Interviewer: The target is AMP nucleosidase from Ignavibacteria bacterium: MNKIITIFGSSFPKPGKDEYEFACNLGKKLGKSGFDICNGGFYGTMEASAKGAAEAGISTIGVTIDSFGLKANKFIQTEIKCKNLFERISKLIELGDGYIILKGGTGTLLEFSAVWELANKKMIKKKPLVAYKDYWNDLVKLIDQRMILEKRDKGIVFLSDNIEEIVSYLKFCLEK

The starting binder is a nanobody: EVQLVESGGGLVQAGGSLRLSCVASGILVSERTLAWYRQPPGNERDWVATIRQDITVYADSVKGRFTVSRDNAKNTLYLQMNSLEPEDTATYYCWDRPTNIWGQGTLVTVSS

Computed backbone of the complex, before any changes:
Amino acid sequence: MNKIITIFGSSFPKPGKDEYEFACNLGKKLGKSGFDICNGGFYGTMEASAKGAAEAGISTIGVTIDSFGLKANKFIQTEIKCKNLFERISKLIELGDGYIILKGGTGTLLEFSAVWELANKKMIKKKPLVAYKDYWNDLVKLIDQRMILEKRDKGIVFLSDNIEEIVSYLKFCLEK
Amino acid sequence: EVQLVESGGGLVQAGGSLRLSCVASGILVSERTLAWYRQPPGNERDWVATIRQDITVYADSVKGRFTVSRDNAKNTLYLQMNSLEPEDTATYYCWDRPTNIWGQGTLVTVSS
């Protein structure tokens, strides 16, 4: 069974724009490196990463929510429907062996915070957590400073903007 | 003030070896996520390798040929480059991820 990388990110980016193309290239590199992909199944970075995975010959698991009134993008081959937002987040985290947090708003922040707290409490022990460096750097620094003050683990989040580095890091952590 | 100074670059024939050094001040190499990048002539900087605690990861193009290590007593990061190819010709940079500070670079030229 291939390891699954759950990707969180904004539904806003459009094809041809930098954020969309980054997510597409990321999905492709992950697929070529032997990973399966899981995401929220809708648009923006979710569609982009699923598109890239399809180009690498792998399918993406989409974890969707019916109450949004949206259909999964055409690159999703396996869809898991959830009743509400927190069930969806829980399933996205449960399915992932590792996590990548791309740019996004409060929905992405909620997902990021959930994974980070579960890692802090060791409830998803030894699952790597990557966040897009240029966007999340200041938040991660702020929280890590507080974690040091509280004598808790710092450095749970690996910050990177480089696709090859991200994928190499995930392979190192998950193929041990 | 964080400073990174690379050295050890030079001219080497294909198949040869070279070790680059990055001497740090203002930080402890034992505590940082540090990386090597390279910039081939006329091209963008490419990621080469990252060291984070005991984790070392490498770009596919150099895996098996390059090794990153550090000497905490000398506060120095190393890049051992073996089986060098002309495509490895570049200016090599040391980078401190938390501060986003780069060294000035050291030129490596691999002749055929």

Where do they meet?

Designer: All the complexes here are predicted, and effects on binding come from their computed interface scores, not from measurements. Residues are numbered sequentially along each chain, without an antibody scheme.

The nanobody covers a target helix carrying E164, E165, S168, Y169 and F172, and a strand carrying F158 and L159. The site offers aromatic rings beside acidic groups, along with the target lysines K29, K133 and K141. Each mutant is compared with the reference, the best design so far.

Interviewer: What does P98N do in the binder's CDR3?

Designer: Predicted binding is reduced. Asparagine keeps the backbone hydrogen bond that proline makes to target K141. Elsewhere, binder W47 loses its hydrogen bond to target E165, binder R97 leaves target F158, and binder K63 approaches the like charge of target K171. These shifts may explain the cost.

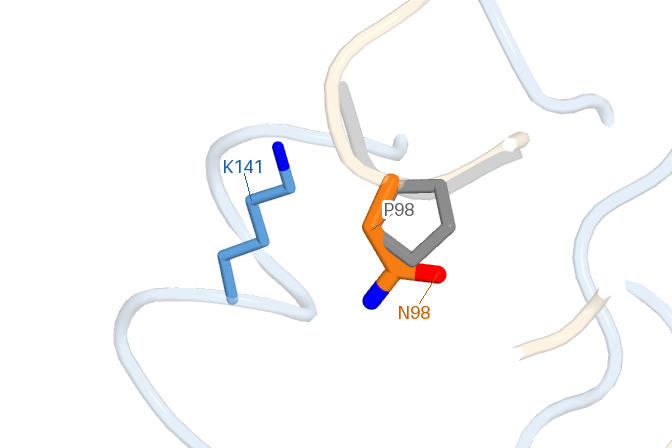
P98N is shown with the old side chain gray, the new one orange and target K141 blue. In every panel, a dashed line is a polar contact in that particular model; some don't hold up in repeat predictions, and the text doesn't count them.

Interviewer: And D54Y, in CDR2?

Designer: That mutant is far less likely to bind, by the model. The aspartate only grazes target F172, yet with tyrosine the nanobody has no reliable placement. So marginal a contact doesn't explain the loss.

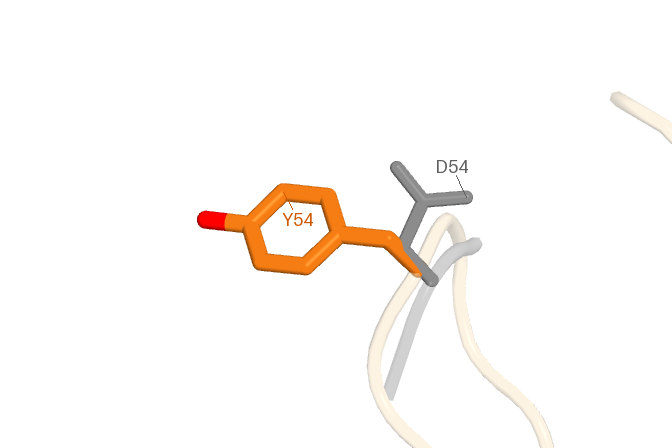
D54Y is shown with no target residue near enough to draw.

Interviewer: What about T50V, in the same loop?

Designer: The predicted effect is strongly negative. Threonine hydrogen-bonds to target E165, and with valine the binding mode becomes uncertain. Valine has a similar shape but no hydroxyl, which suggests that the target's carboxylate needs a polar partner here.

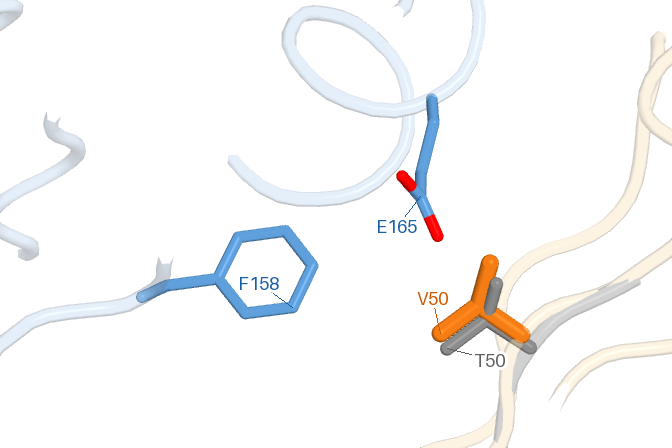
T50V is laid onto the reference pose beside target F158 and E165.

Interviewer: How does R97Y fare in CDR3?

Designer: It is far inferior by the score. The arginine lies against target K133 and F158, hydrogen-bonds to the L159 backbone and forms a salt bridge with E165. Tyrosine yields no convincing complex, probably because it cannot offer that combination of reach, hydrogen bonding and positive charge.

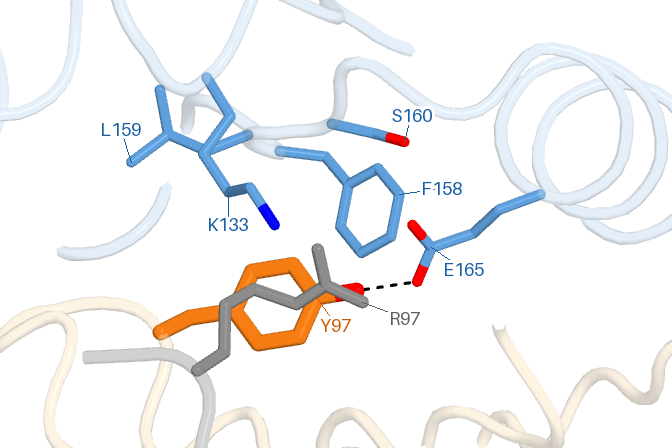
R97Y appears among target K133, F158, L159, S160 and E165.

Interviewer: What happens with A59E, in CDR2?

Designer: It is expected to reduce affinity sharply. Alanine sits just within reach of target E164, and the mutant cannot be placed with confidence. A larger, negative side chain could crowd or repel that glutamate.

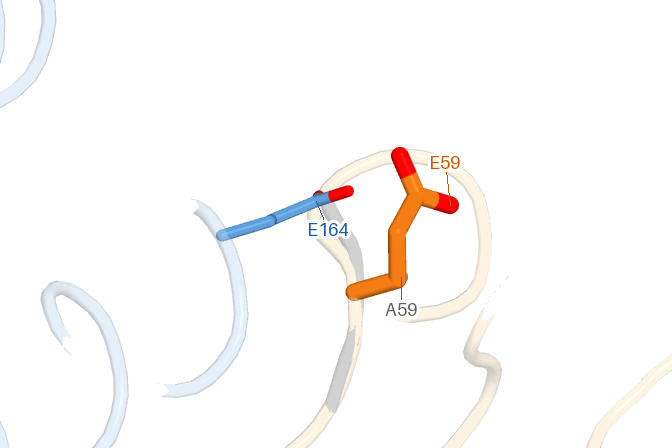
A59E is overlaid on the reference pose near target E164.

Interviewer: And D54I+I55L together?

Designer: Predicted binding is greatly reduced. In the reference, binder I55 rests on target Y169 and F172, while binder D54 skims F172. The double mutant has no dependable pose, and the blame can't be divided between its substitutions.

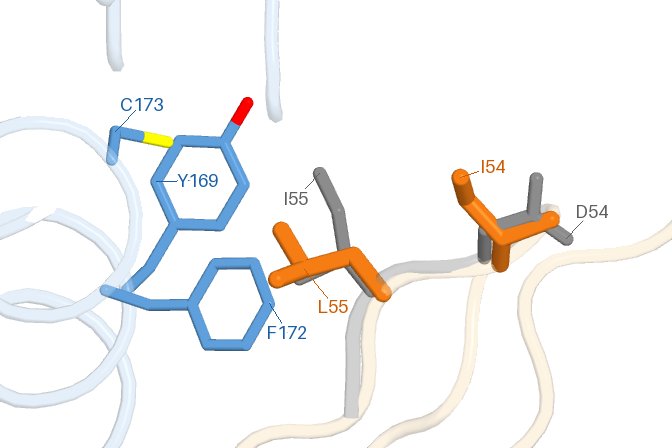
D54I+I55L is laid onto the reference pose by target Y169, F172 and C173.

Interviewer: What does R97W give?

Designer: A mutant much less likely to bind, by the model, with no settled orientation on the target. Tryptophan offers a broad packing surface but cannot form arginine's salt bridge to target E165. Taken with tyrosine, it suggests that aromatic bulk cannot replace arginine's polar interactions.

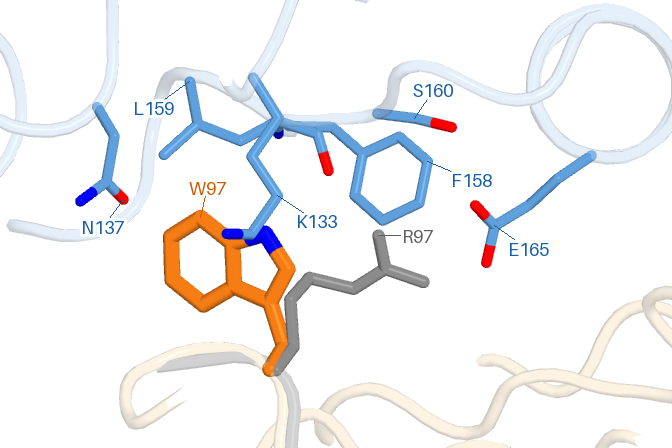
R97W is overlaid on the reference pose among target K133, F158, L159 and E165.

Interviewer: How about I55F+T99N?

Designer: Predicted binding is improved, and this mutant replaces the starting design as the reference. Binder F55 keeps isoleucine's contacts with target Y169 and F172 and also reaches F158. Meanwhile, binder R52 loses its packing on F158 and its hydrogen bond to the target's V157 backbone.

Position 99, in CDR3, makes no lasting contact before or after. A ring fitting among aromatic neighbours is therefore the plausible explanation, though neither substitution is tested alone.

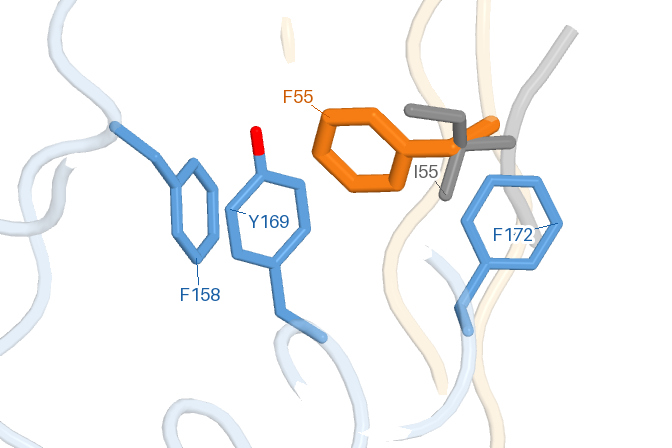
I55F is shown against target F158, Y169 and F172.

Interviewer: What does P98S do on that background?

Designer: The predicted effect is positive, so S98 is carried forward. In this background proline only brushes target K141, and serine recovers the backbone hydrogen bond. Removing proline's ring may let the loop adjust. Flexibility can't be the whole story, though, since asparagine is unfavorable in the starting design, where that bond already exists.

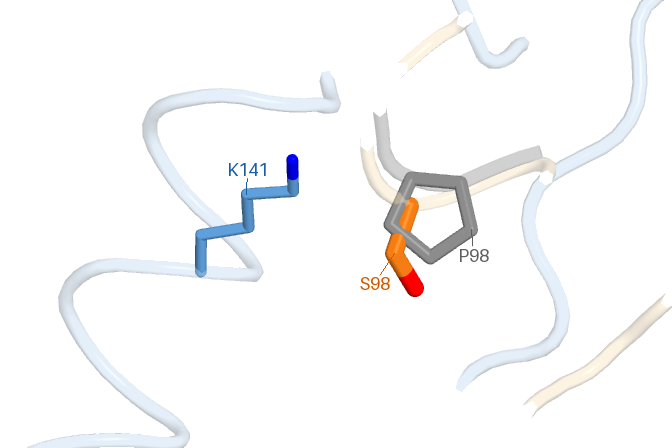
P98S is shown next to target K141.

Interviewer: And T33K+S98P?

Designer: That pair is far inferior by the score. Binder T33, in CDR1, lightly touches target F158, and binder S98 bonds to target K141. With both replaced, no trustworthy pose emerges. Restoring proline undoes a gain, and lysine may fit poorly beside the ring, but its share is unknown.

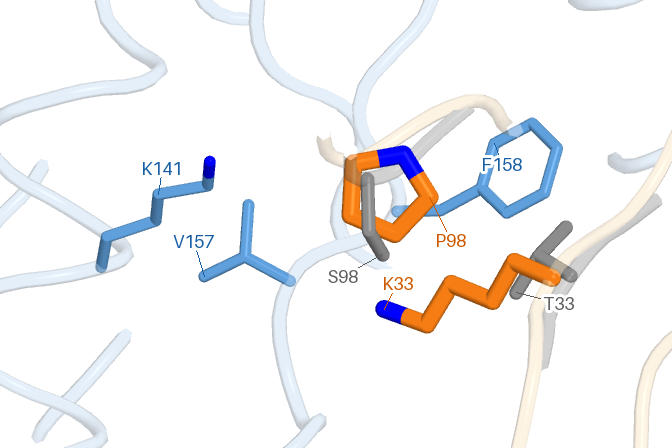
T33K+S98P appears with target K141, V157 and F158.

Interviewer: What about R52G, in CDR2?

Designer: It is expected to enhance affinity, and the mutant becomes the reference. By now the arginine has only a glancing contact with target G155. Glycine makes no steady contact, but binder R97 gains a backbone hydrogen bond to target K133. Removing a long, underused side chain may let the neighbouring loop settle closer.

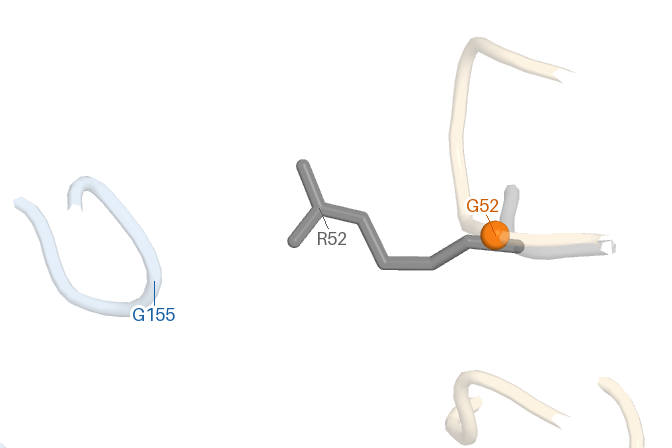
R52G is shown near target G155.

Interviewer: How does F55L compare?

Designer: It is inferior by the score. Leucine touches the same target residues, F158, Y169 and F172, so the difference isn't a lost partner. A flat ring may simply fill that surface better than a smaller, branched side chain.

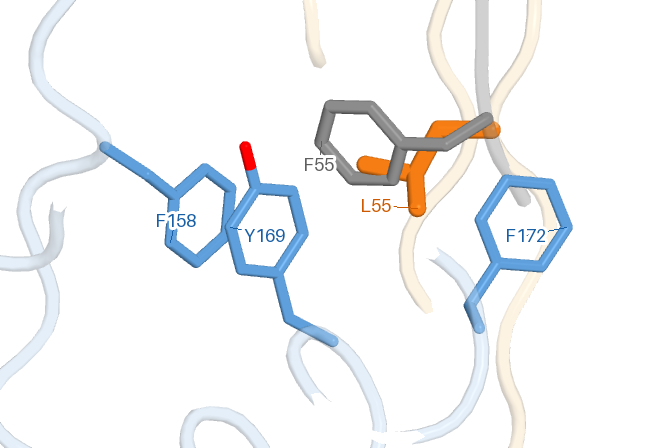
F55L faces target F158, Y169 and F172.

Interviewer: And S98N?

Designer: Predicted binding is essentially unchanged, and the reference keeps serine. Both residues hydrogen-bond to target K141 through their backbone, which may be why they are interchangeable here. The contrast with P98N in the starting design suggests that this position depends on its surroundings.

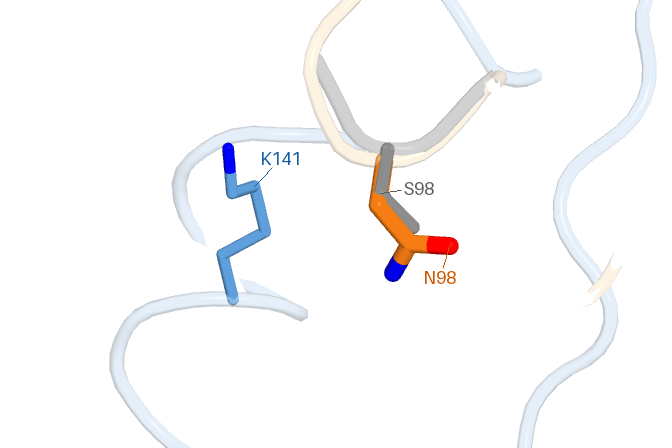
S98N is shown beside target K141.

Interviewer: What does F55Y do?

Designer: The predicted effect is large and negative. Tyrosine still lies against target F158, Y169 and F172, but the salt bridge from binder D60 to target K29 disappears. The added hydroxyl may be hard to accommodate and may nudge the whole nanobody.

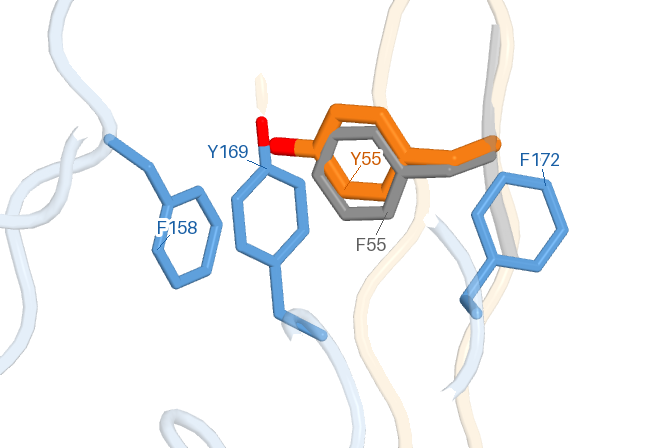
F55Y appears with target F158, Y169 and F172.

Interviewer: And F55E?

Designer: By the model, it is far less likely to bind. Glutamate keeps contact with target Y169 and F172 but loses F158. Holding a charge against this largely nonpolar patch probably costs favorable interactions with water.

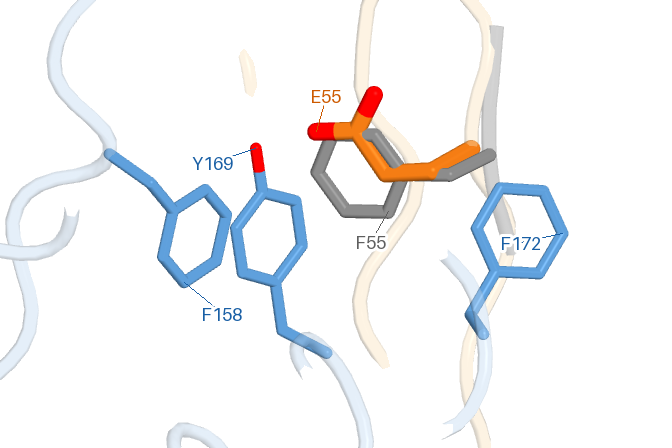
F55E is shown by target F158, Y169 and F172.

Interviewer: Which design is best overall?

Designer: The one carrying R52G+I55F+P98S+T99N, which has a confidently modelled interface and is far superior to the start by the score.

Its sequence is: EVQLVESGGGLVQAGGSLRLSCVASGILVSERTLAWYRQPPGNERDWVATIGQDFTVYADSVKGRFTVSRDNAKNTLYLQMNSLEPEDTATYYCWDRSNNIWGQGTLVTVSS

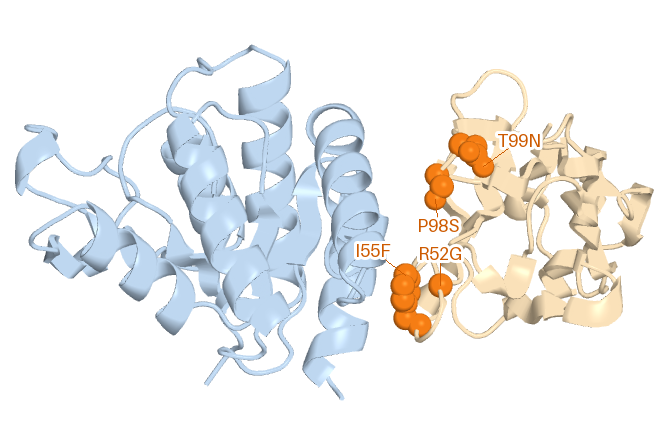
The final complex shows the target in pale blue and the binder in pale orange, with side chains that differ from the start as orange spheres.

Interviewer: So what does this target want from a binder?

Designer: The predictions favor polar partners around target E165: arginine at binder position 97, a hydroxyl at 50, and the hydrogen bond from framework W47. They also favor phenylalanine at binder 55, spanning target F158, Y169 and F172. In the final setting, serine or asparagine at binder 98 supports the backbone bond to target K141, and glycine is preferred to arginine at binder 52.

Binder V57 packs against target S168 and F172, binder W95 meets target K133, and binder D60 pairs with target K29, although these positions, like W47, are untested.

The predictions argue against aromatics at binder 97, valine at 50, glutamate at 59, tyrosine at 54, and leucine, tyrosine or glutamate at 55. Above all, they favor keeping the target's E165 well partnered while covering its aromatic patch with a nonpolar ring.